A glutamate on an exposed strand sat in the middle of this site, with a hydrophobic patch to one side and charged, glycine-containing loops to the other. It belonged to the target, a cupin domain-containing protein from an Acidimicrobiia bacterium.

Target sequence: MPVIRLEEMPEIAQTGPGLDTIIMKKVIGSSKSDPSFTGPDDTSSLSITHVRVWGQLRRTICNESDRVLFIVEGGGVALVGYEPPQGFKSGDFILIPKGTPYECEGDFTYLVINSPAYREGTDFPA

Starting 80-residue minibinder: GKKEKLIEEMYDFIRLMAAKIKRIERRAKSLIELLREGGLSEEEAKRKIEEFLEEFRKEIEYMIELRRRFLKYLEEELKQ

Modelled complex:
């Protein structure tokens, strides 16, 4: 069935220095390019990950995929490229073209949509 | 319009700075709790304090750079 239930997806916890909390559930993606993706459907054209953040998404850059963050809940402030900081809240979309460094600070939950699908090793510190 | 946009951007810049300071505070509190537990050698404790101070220094330098960029942006917008 094409309906994928979030509560059935395994949690992948990533902890930054200090109290940062990042909890991911990878819903759609490519097991060939991302070994941590174990979802039911496999595609290289896009990936979708559900992410809970309390703290910081460290400044990063991906040169292979465009990204959209859809904010499910909570809020924060984003720095995208060299644009001024912009606050975000539930319901907002953040466009991050490939090759654009970005970071966020806040307490929020979002879906990150990559096109093409996320590939391990393509996110670099910026 | 433009005035309201600039006011929102100023507010968002301040929110970003406040969030970064709050995160630094949380990390400091976490370090203090770890040090109070008494499970670290003096050398290990010193190393963790030095690591925190280096992270703090780097974050403050970055916040100063972000302020410089934002003030330059505001100057350009206010000249229009």
């Amino acid at each position: 069935m094409p309906v994928i239930r979030l509560e059935e997806m395994p949690e992948i916890a990533q902890t930054g220095p200090g109290l940062d909390t990042i909890i991911m559930k990878k819903v759609i993606g490519s097991s060939k390019s991302d070994p941590s993706f174990t979802g039911p459907d496999d595609t290289s054209s896009l990936s979708i990950t559900h992410v809970r953040v309390w703290g910081q998404l460290r400044r990063t850059i991906c040169n292979e995929s465009d990204r959209v963050l859809f904010i499910v809940e909570g809020g924060g402030v984003a720095l995208v490229g060299y644009e001024p900081p912009q606050g975000f809240k539930s319901g907002d979309f953040i466009l991050i073209p490939k090759g654009t460094p970005y970071e966020c600070e806040g307490d929020f939950t979002y879906l990150v949509i990559n096109s093409p699908a996320y590939r391990e090793g393509t996110d670099f510190p910026a | 319009g433009k005035k309201e946009k600039l006011i929102e951007e100023m507010y968002d810049f301040i929110r970003l700075m406040a969030a970064k300071i709050k995160r630094i505070e949380r990390r400091a509190k976490s370090l203090i709790e770890l040090l109070r537990e008494g499970g670290l050698s003096e050398e290990e404790a010193k190393r963790k304090i030095e690591e925190f101070l280096e992270e703090f220094r780097k974050e403050i330098e970055y916040m100063i750079e972000l302020r410089r960029r934002f003030l330059k942006y505001l100057e350009e917008e206010l000249k229009q």

All structures here were modeled, so every effect on binding is a prediction and none was measured.

At the start, binder helix 1 laid Leu16 on the patch and paired Lys20 and Arg23 with that glutamate, target Glu105. Helix 2 added the rings of Tyr62, Phe70 and Tyr73. Each round mutated the baseline, the best binder so far, and was compared with it. Only improvements were carried forward.

In round 1, Y73S gave a poorer predicted binder. Tyr73 had rested against target Pro84, which serine hardly reached, and binder Phe70 lost target Pro85. Aromatic rings stack well on proline, so serine probably left this loop too bare.

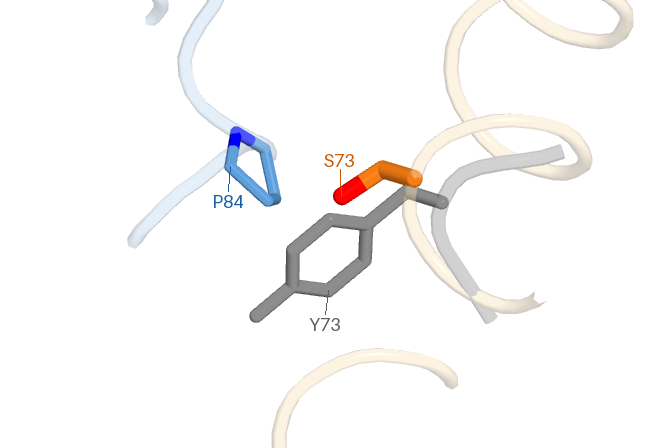
Y73S beside target Pro84, with the old side chain gray, the new one orange and the target blue. These views use one predicted model apiece and draw its polar contacts as dashes; the text counts only contacts that most of the models share.

Round 2, R26M on helix 1, was expected to reduce affinity. Arginine had lain against target Trp54, whereas methionine found no lasting partner. A cationic side chain may suit that aromatic ring better.

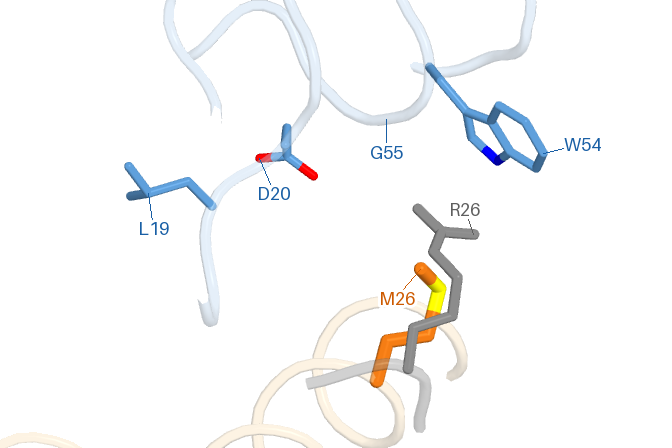
R26M with target Leu19, Asp20, Trp54 and Gly55.

Round 3 combined E9G, R23W, R26K and E59R and yielded a poorer predicted binder. Trp23 reached target Trp54 and Gly55 but gave up the salt bridge to Glu105. Binder Lys26 kept target Trp54, while Arg59 hydrogen-bonded to target Gln56 but approached the like-charged Arg58. The lost bridge, charge repulsion or a helix-loosening glycine could each have contributed.

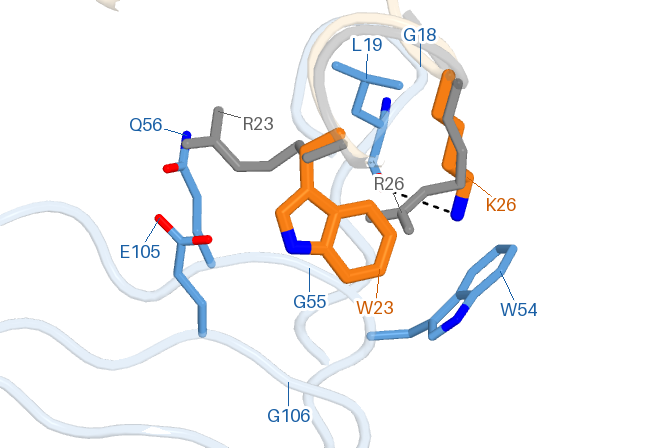
R23W and R26K near target Trp54, Gly55, Gln56 and Glu105.

F70Y, in round 4, left predicted affinity about the same and was not kept. Phe70 had covered target Pro84 and Pro85, while tyrosine held no consistent contact. The contacts did not explain why this loss was tolerated.

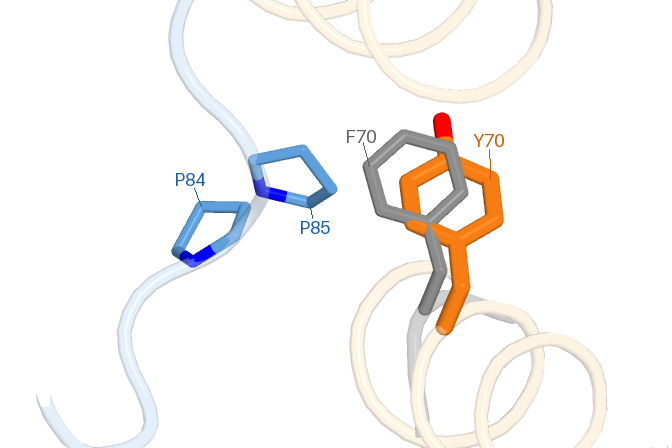
F70Y beside target Pro84 and Pro85.

Round 5 made D12N, K20L, R26E and Y73E, which together were expected to reduce affinity sharply. The variant could not be placed reliably on the target. Leucine could not replace the salt bridges from Lys20 to target Glu103 and Glu105, a plausible cause, though the other mutations also altered interface residues.

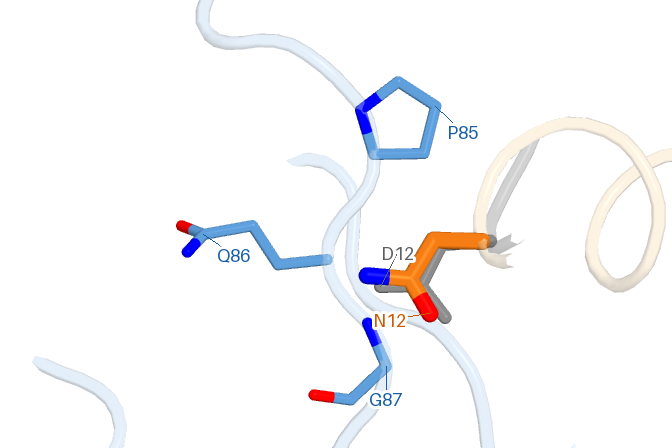
D12N near target Pro85, Gln86 and Gly87, with the variant overlaid on the baseline pose.

With R23K and E55D, round 6 produced a poorer predicted binder. Lys23 hydrogen-bonded to target Gln56 but no longer bridged to Glu105, and neither acid at binder position 55 had a stable partner. Positive charge alone may not substitute for arginine's reach and broad guanidinium group.

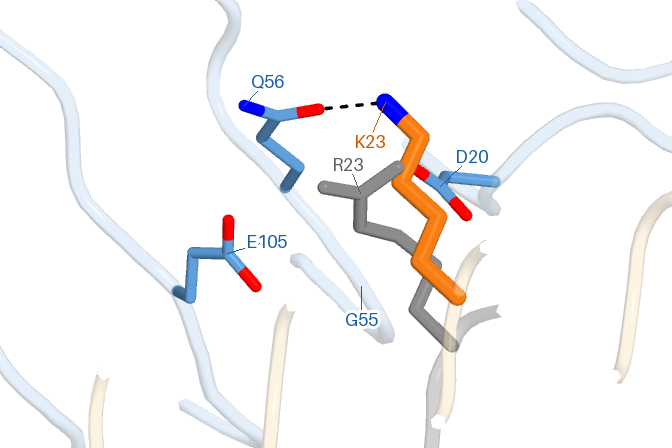
R23K with target Asp20, Gly55, Gln56 and Glu105.

Round 7 paired L16F with K20Y, and the result was a far poorer predicted binder. No dependable binding arrangement emerged. Leu16 had nestled among target Val77, Leu79 and Pro85, with binder Lys20 on the adjacent glutamates, so added bulk and lost charge at the center were likely problems.

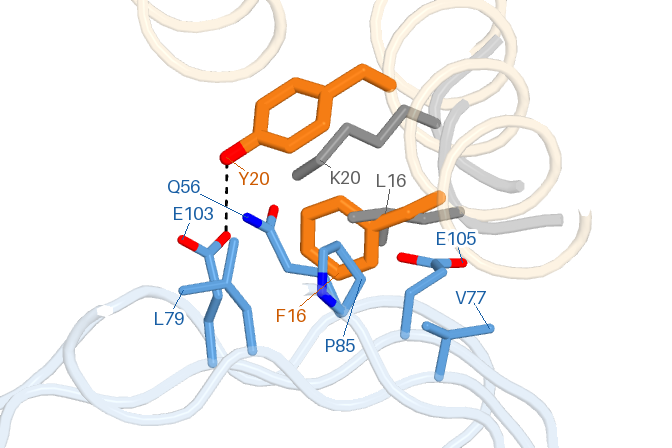
L16F and K20Y near target Val77, Leu79, Glu103 and Glu105.

In round 8, F13M, L16V, Y62F and F70S were expected to reduce affinity greatly. The binder's placement became uncertain. The mutations trimmed side chains around target Pro85 and removed the Tyr62 hydroxyl that could bond to target Glu103, but their effects could not be separated.

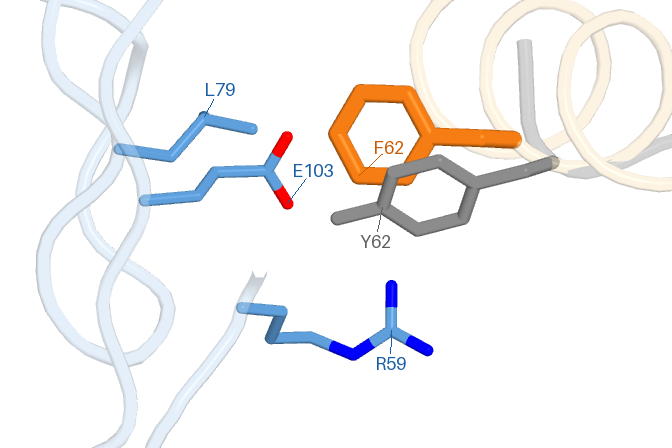
Y62F near target Arg59, Leu79 and Glu103, with the variant superposed on the baseline pose.

Round 9, K48R with E77K, gave a better predicted binder. Neither helix 2 position engaged the target consistently before or after, so direct contacts did not account for the gain. Both mutations entered the baseline.

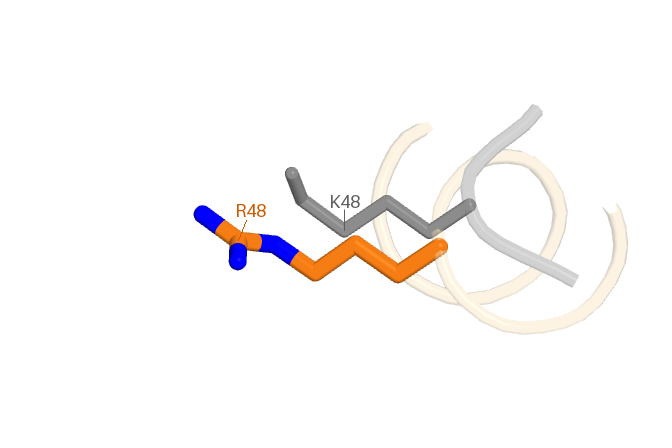
K48R, with no target residue near enough to draw.

L16F and R27D, in round 10, were expected to reduce affinity. Phe16 retained leucine's partners and added target Glu103, although binder Phe70 slipped off target Pro85. Asp27 lost arginine's salt bridge to target Asp20, putting an acid where that acid's partner had been. Since phenylalanine fitted here, K20Y may have been the larger problem in round 7, but neither was tested alone.

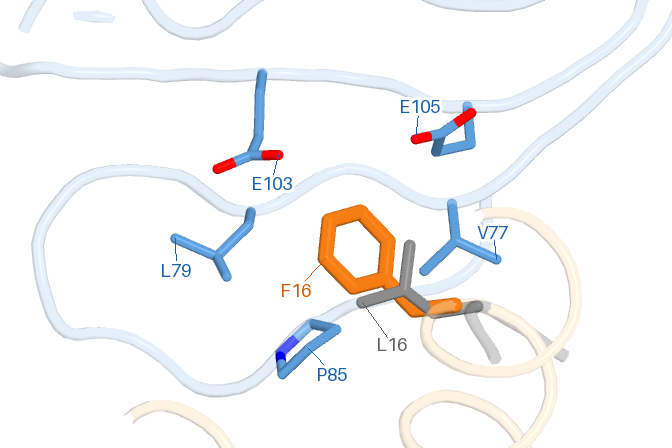
L16F among target Val77, Leu79, Pro85, Glu103 and Glu105.

Round 11 introduced D12Q and R15E, with essentially no change in predicted affinity. Gln12 preserved the hydrogen bond to the backbone of target Gly87 and spread onto Pro85. Binder Glu15 lost arginine's bond to the backbone of target Gly76 and only grazed Val77. Gain and loss may have canceled, and the baseline stood.

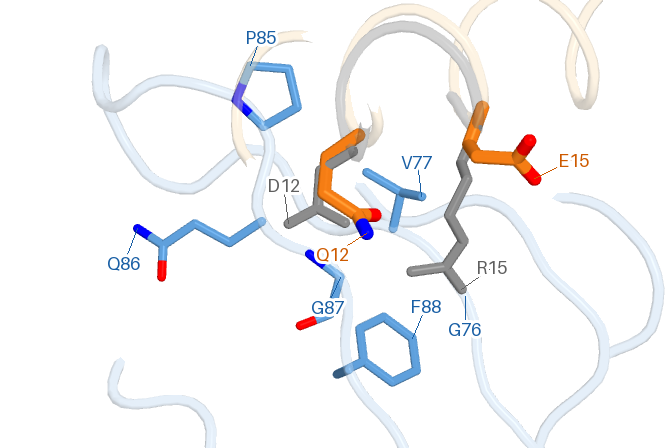
D12Q and R15E with target Gly76, Val77, Pro85, Gln86 and Gly87.

The round 12 variant, carrying R23H, R27Y, S30H and Y73V, was a poorer predicted binder. The new rings met target Pro17 and Leu19, and binder His23 hydrogen-bonded to target Asp20 and Arg58. However, the replaced arginines' bridges to target Glu105 and Asp20 vanished, and helix 2 largely released target Pro84 and Pro85. Those losses apparently outweighed the gains.

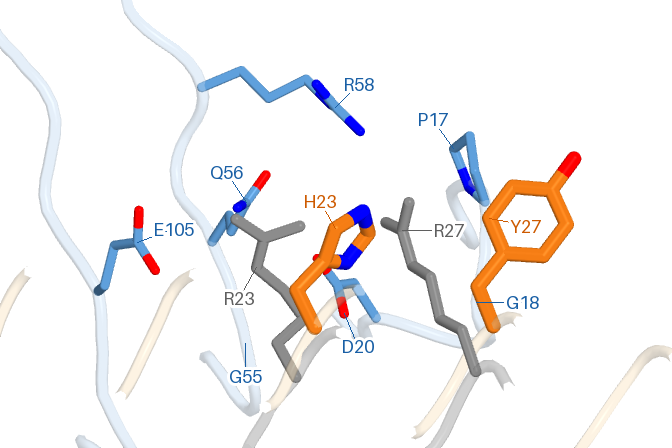
R23H and R27Y near target Pro17, Asp20, Gln56, Arg58 and Glu105.

Round 13 brought R23L, Y62L, F70M and Y73M, giving a much poorer predicted binder. There was no trustworthy model of the complex. Removing polar partners for target Glu103 and Glu105 along with the rings over the target's proline pair probably cost too much at once.

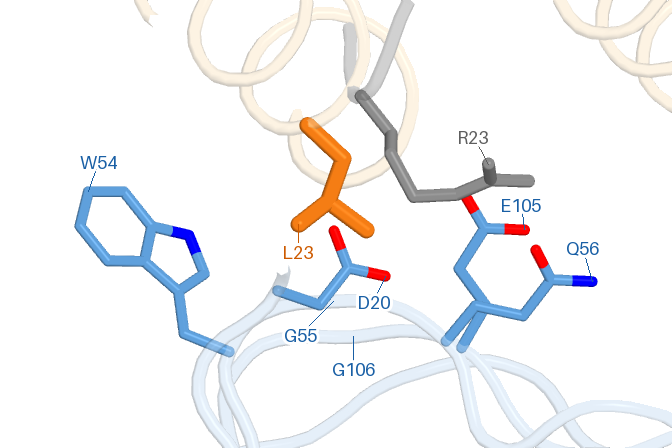
R23L with target Gly55, Gln56 and Glu105.

In round 14, A19L was expected to enhance affinity. Alanine, on helix 1, had only brushed target Glu105, whereas leucine lay across Gly76, Val77, Glu105 and Gly106. Glycines leave room above a strand, and the larger nonpolar side chain presumably filled it. This mutation joined the baseline.

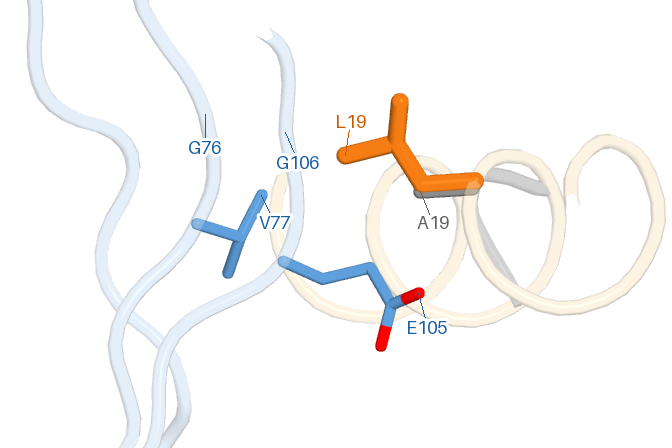
A19L against target Gly76, Val77, Glu105 and Gly106.

Round 15 combined E9Q, R27H, S30Q and L71I and yielded a better predicted binder. His27 exchanged a salt bridge with target Asp20 for a hydrogen bond and removed a positive charge near target Arg58. Binder Gln30 kept serine's bond to the backbone of target Gly18 while reaching Pro17. Binder Gln9 settled on target Pro84, binder Glu55 paired with target Arg58, and binder position 71 remained off the interface. Less repulsion and wider coverage may both have helped, and all four mutations were kept.

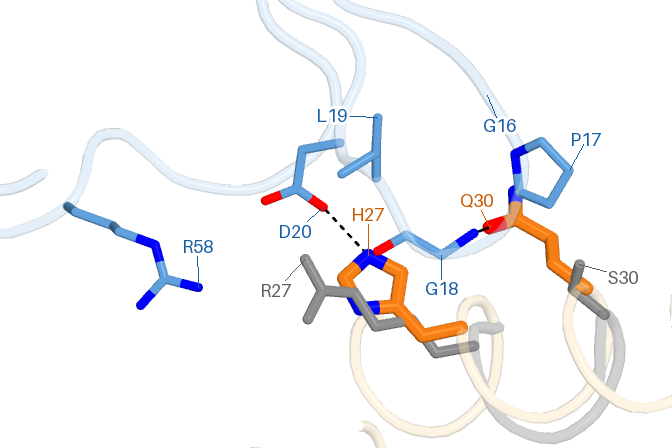
R27H and S30Q beside target Pro17, Gly18, Asp20 and Arg58.

R15M, L19F, R26Y and E55D made round 16 a poorer predicted binder. Binder Phe19 touched the same residues as leucine, but Met15 lost the bond to target Gly76. Binder Tyr26 stayed on target Trp54 without the bridge to Asp20 that arginine had by then formed, and the shorter binder Asp55 missed target Arg58. These polar losses offered the likeliest explanation.

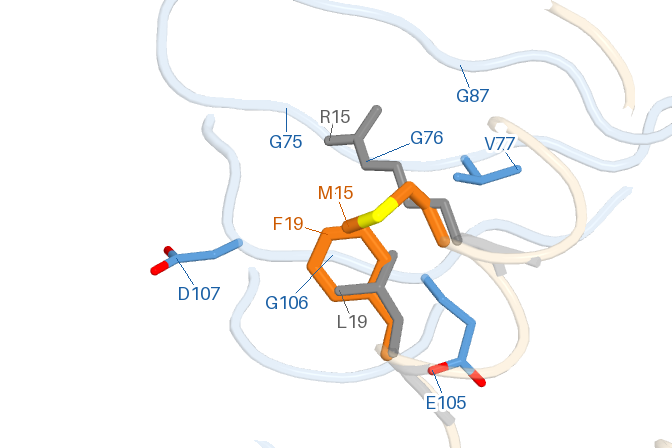
L19F and R15M near target Gly76, Val77, Glu105 and Gly106.

After R15L and Q30E in round 17, predicted affinity was about level and the baseline was retained. Leu15 held target Val77 without bonding to Gly76, and binder Glu30 reproduced glutamine's contacts. As in round 11, the backbone bond made by binder Arg15 seemed dispensable.

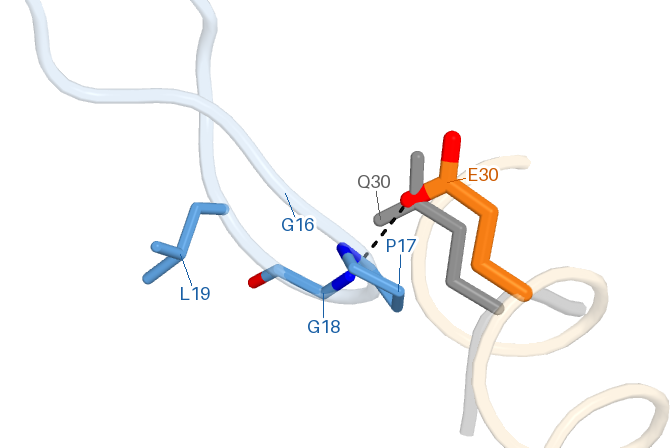
Q30E beside target Gly16, Pro17, Gly18 and Leu19.

Round 18, L16N, was expected to reduce affinity. Asparagine kept target Val77 but lost Leu79, Pro85 and Glu105, and binder Leu19 also came off Val77. A polar amide appeared ill suited to this largely hydrophobic patch.

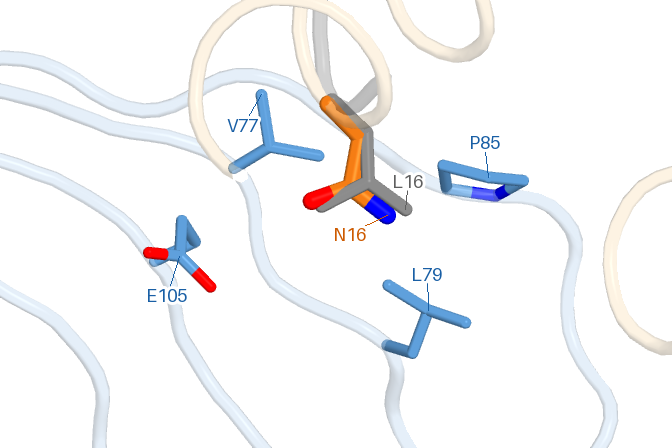
L16N with target Val77, Leu79, Pro85 and Glu105.

The best design was that of round 15, a far better predicted binder than the start. It carried E9Q, A19L, R27H, S30Q, K48R, L71I and E77K.

Final sequence: GKKEKLIEQMYDFIRLMALKIKRIERHAKQLIELLREGGLSEEEAKRRIEEFLEEFRKEIEYMIELRRRFIKYLEEKLKQ

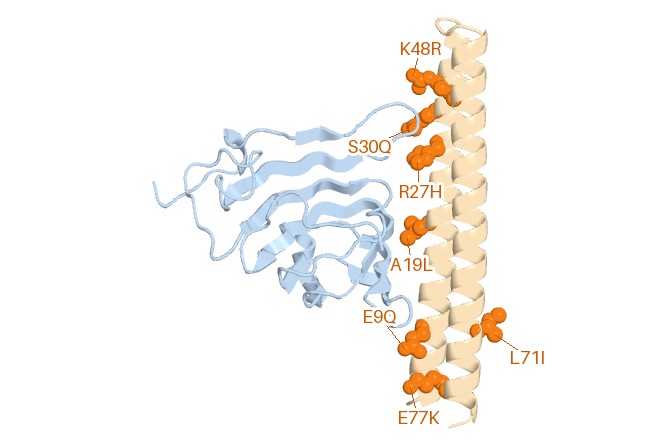
The final complex, with the target pale blue, the binder pale orange and side chains differing from the start as orange spheres.

The predictions favored a hydrophobic center, with binder Leu16 on target Val77, Leu79 and Pro85 and binder Leu19 over target Gly76 and Gly106. Single mutations supported both, along with binder Arg26 on target Trp54 and binder Tyr73 on target Pro84. Combined mutations suggested keeping binder Lys20, Arg23 and Tyr62 as partners for target Glu103 and Glu105.

At the edges, the models preferred a set of neutral polar residues, binder Gln9, His27 and Gln30, against the target's loops, and they tolerated some variation at binder positions 12, 15, 30 and 70. They disfavored a polar residue at 16, a small one at 73, and combinations that stripped the target's acids of their partners, above all those replacing binder Lys20.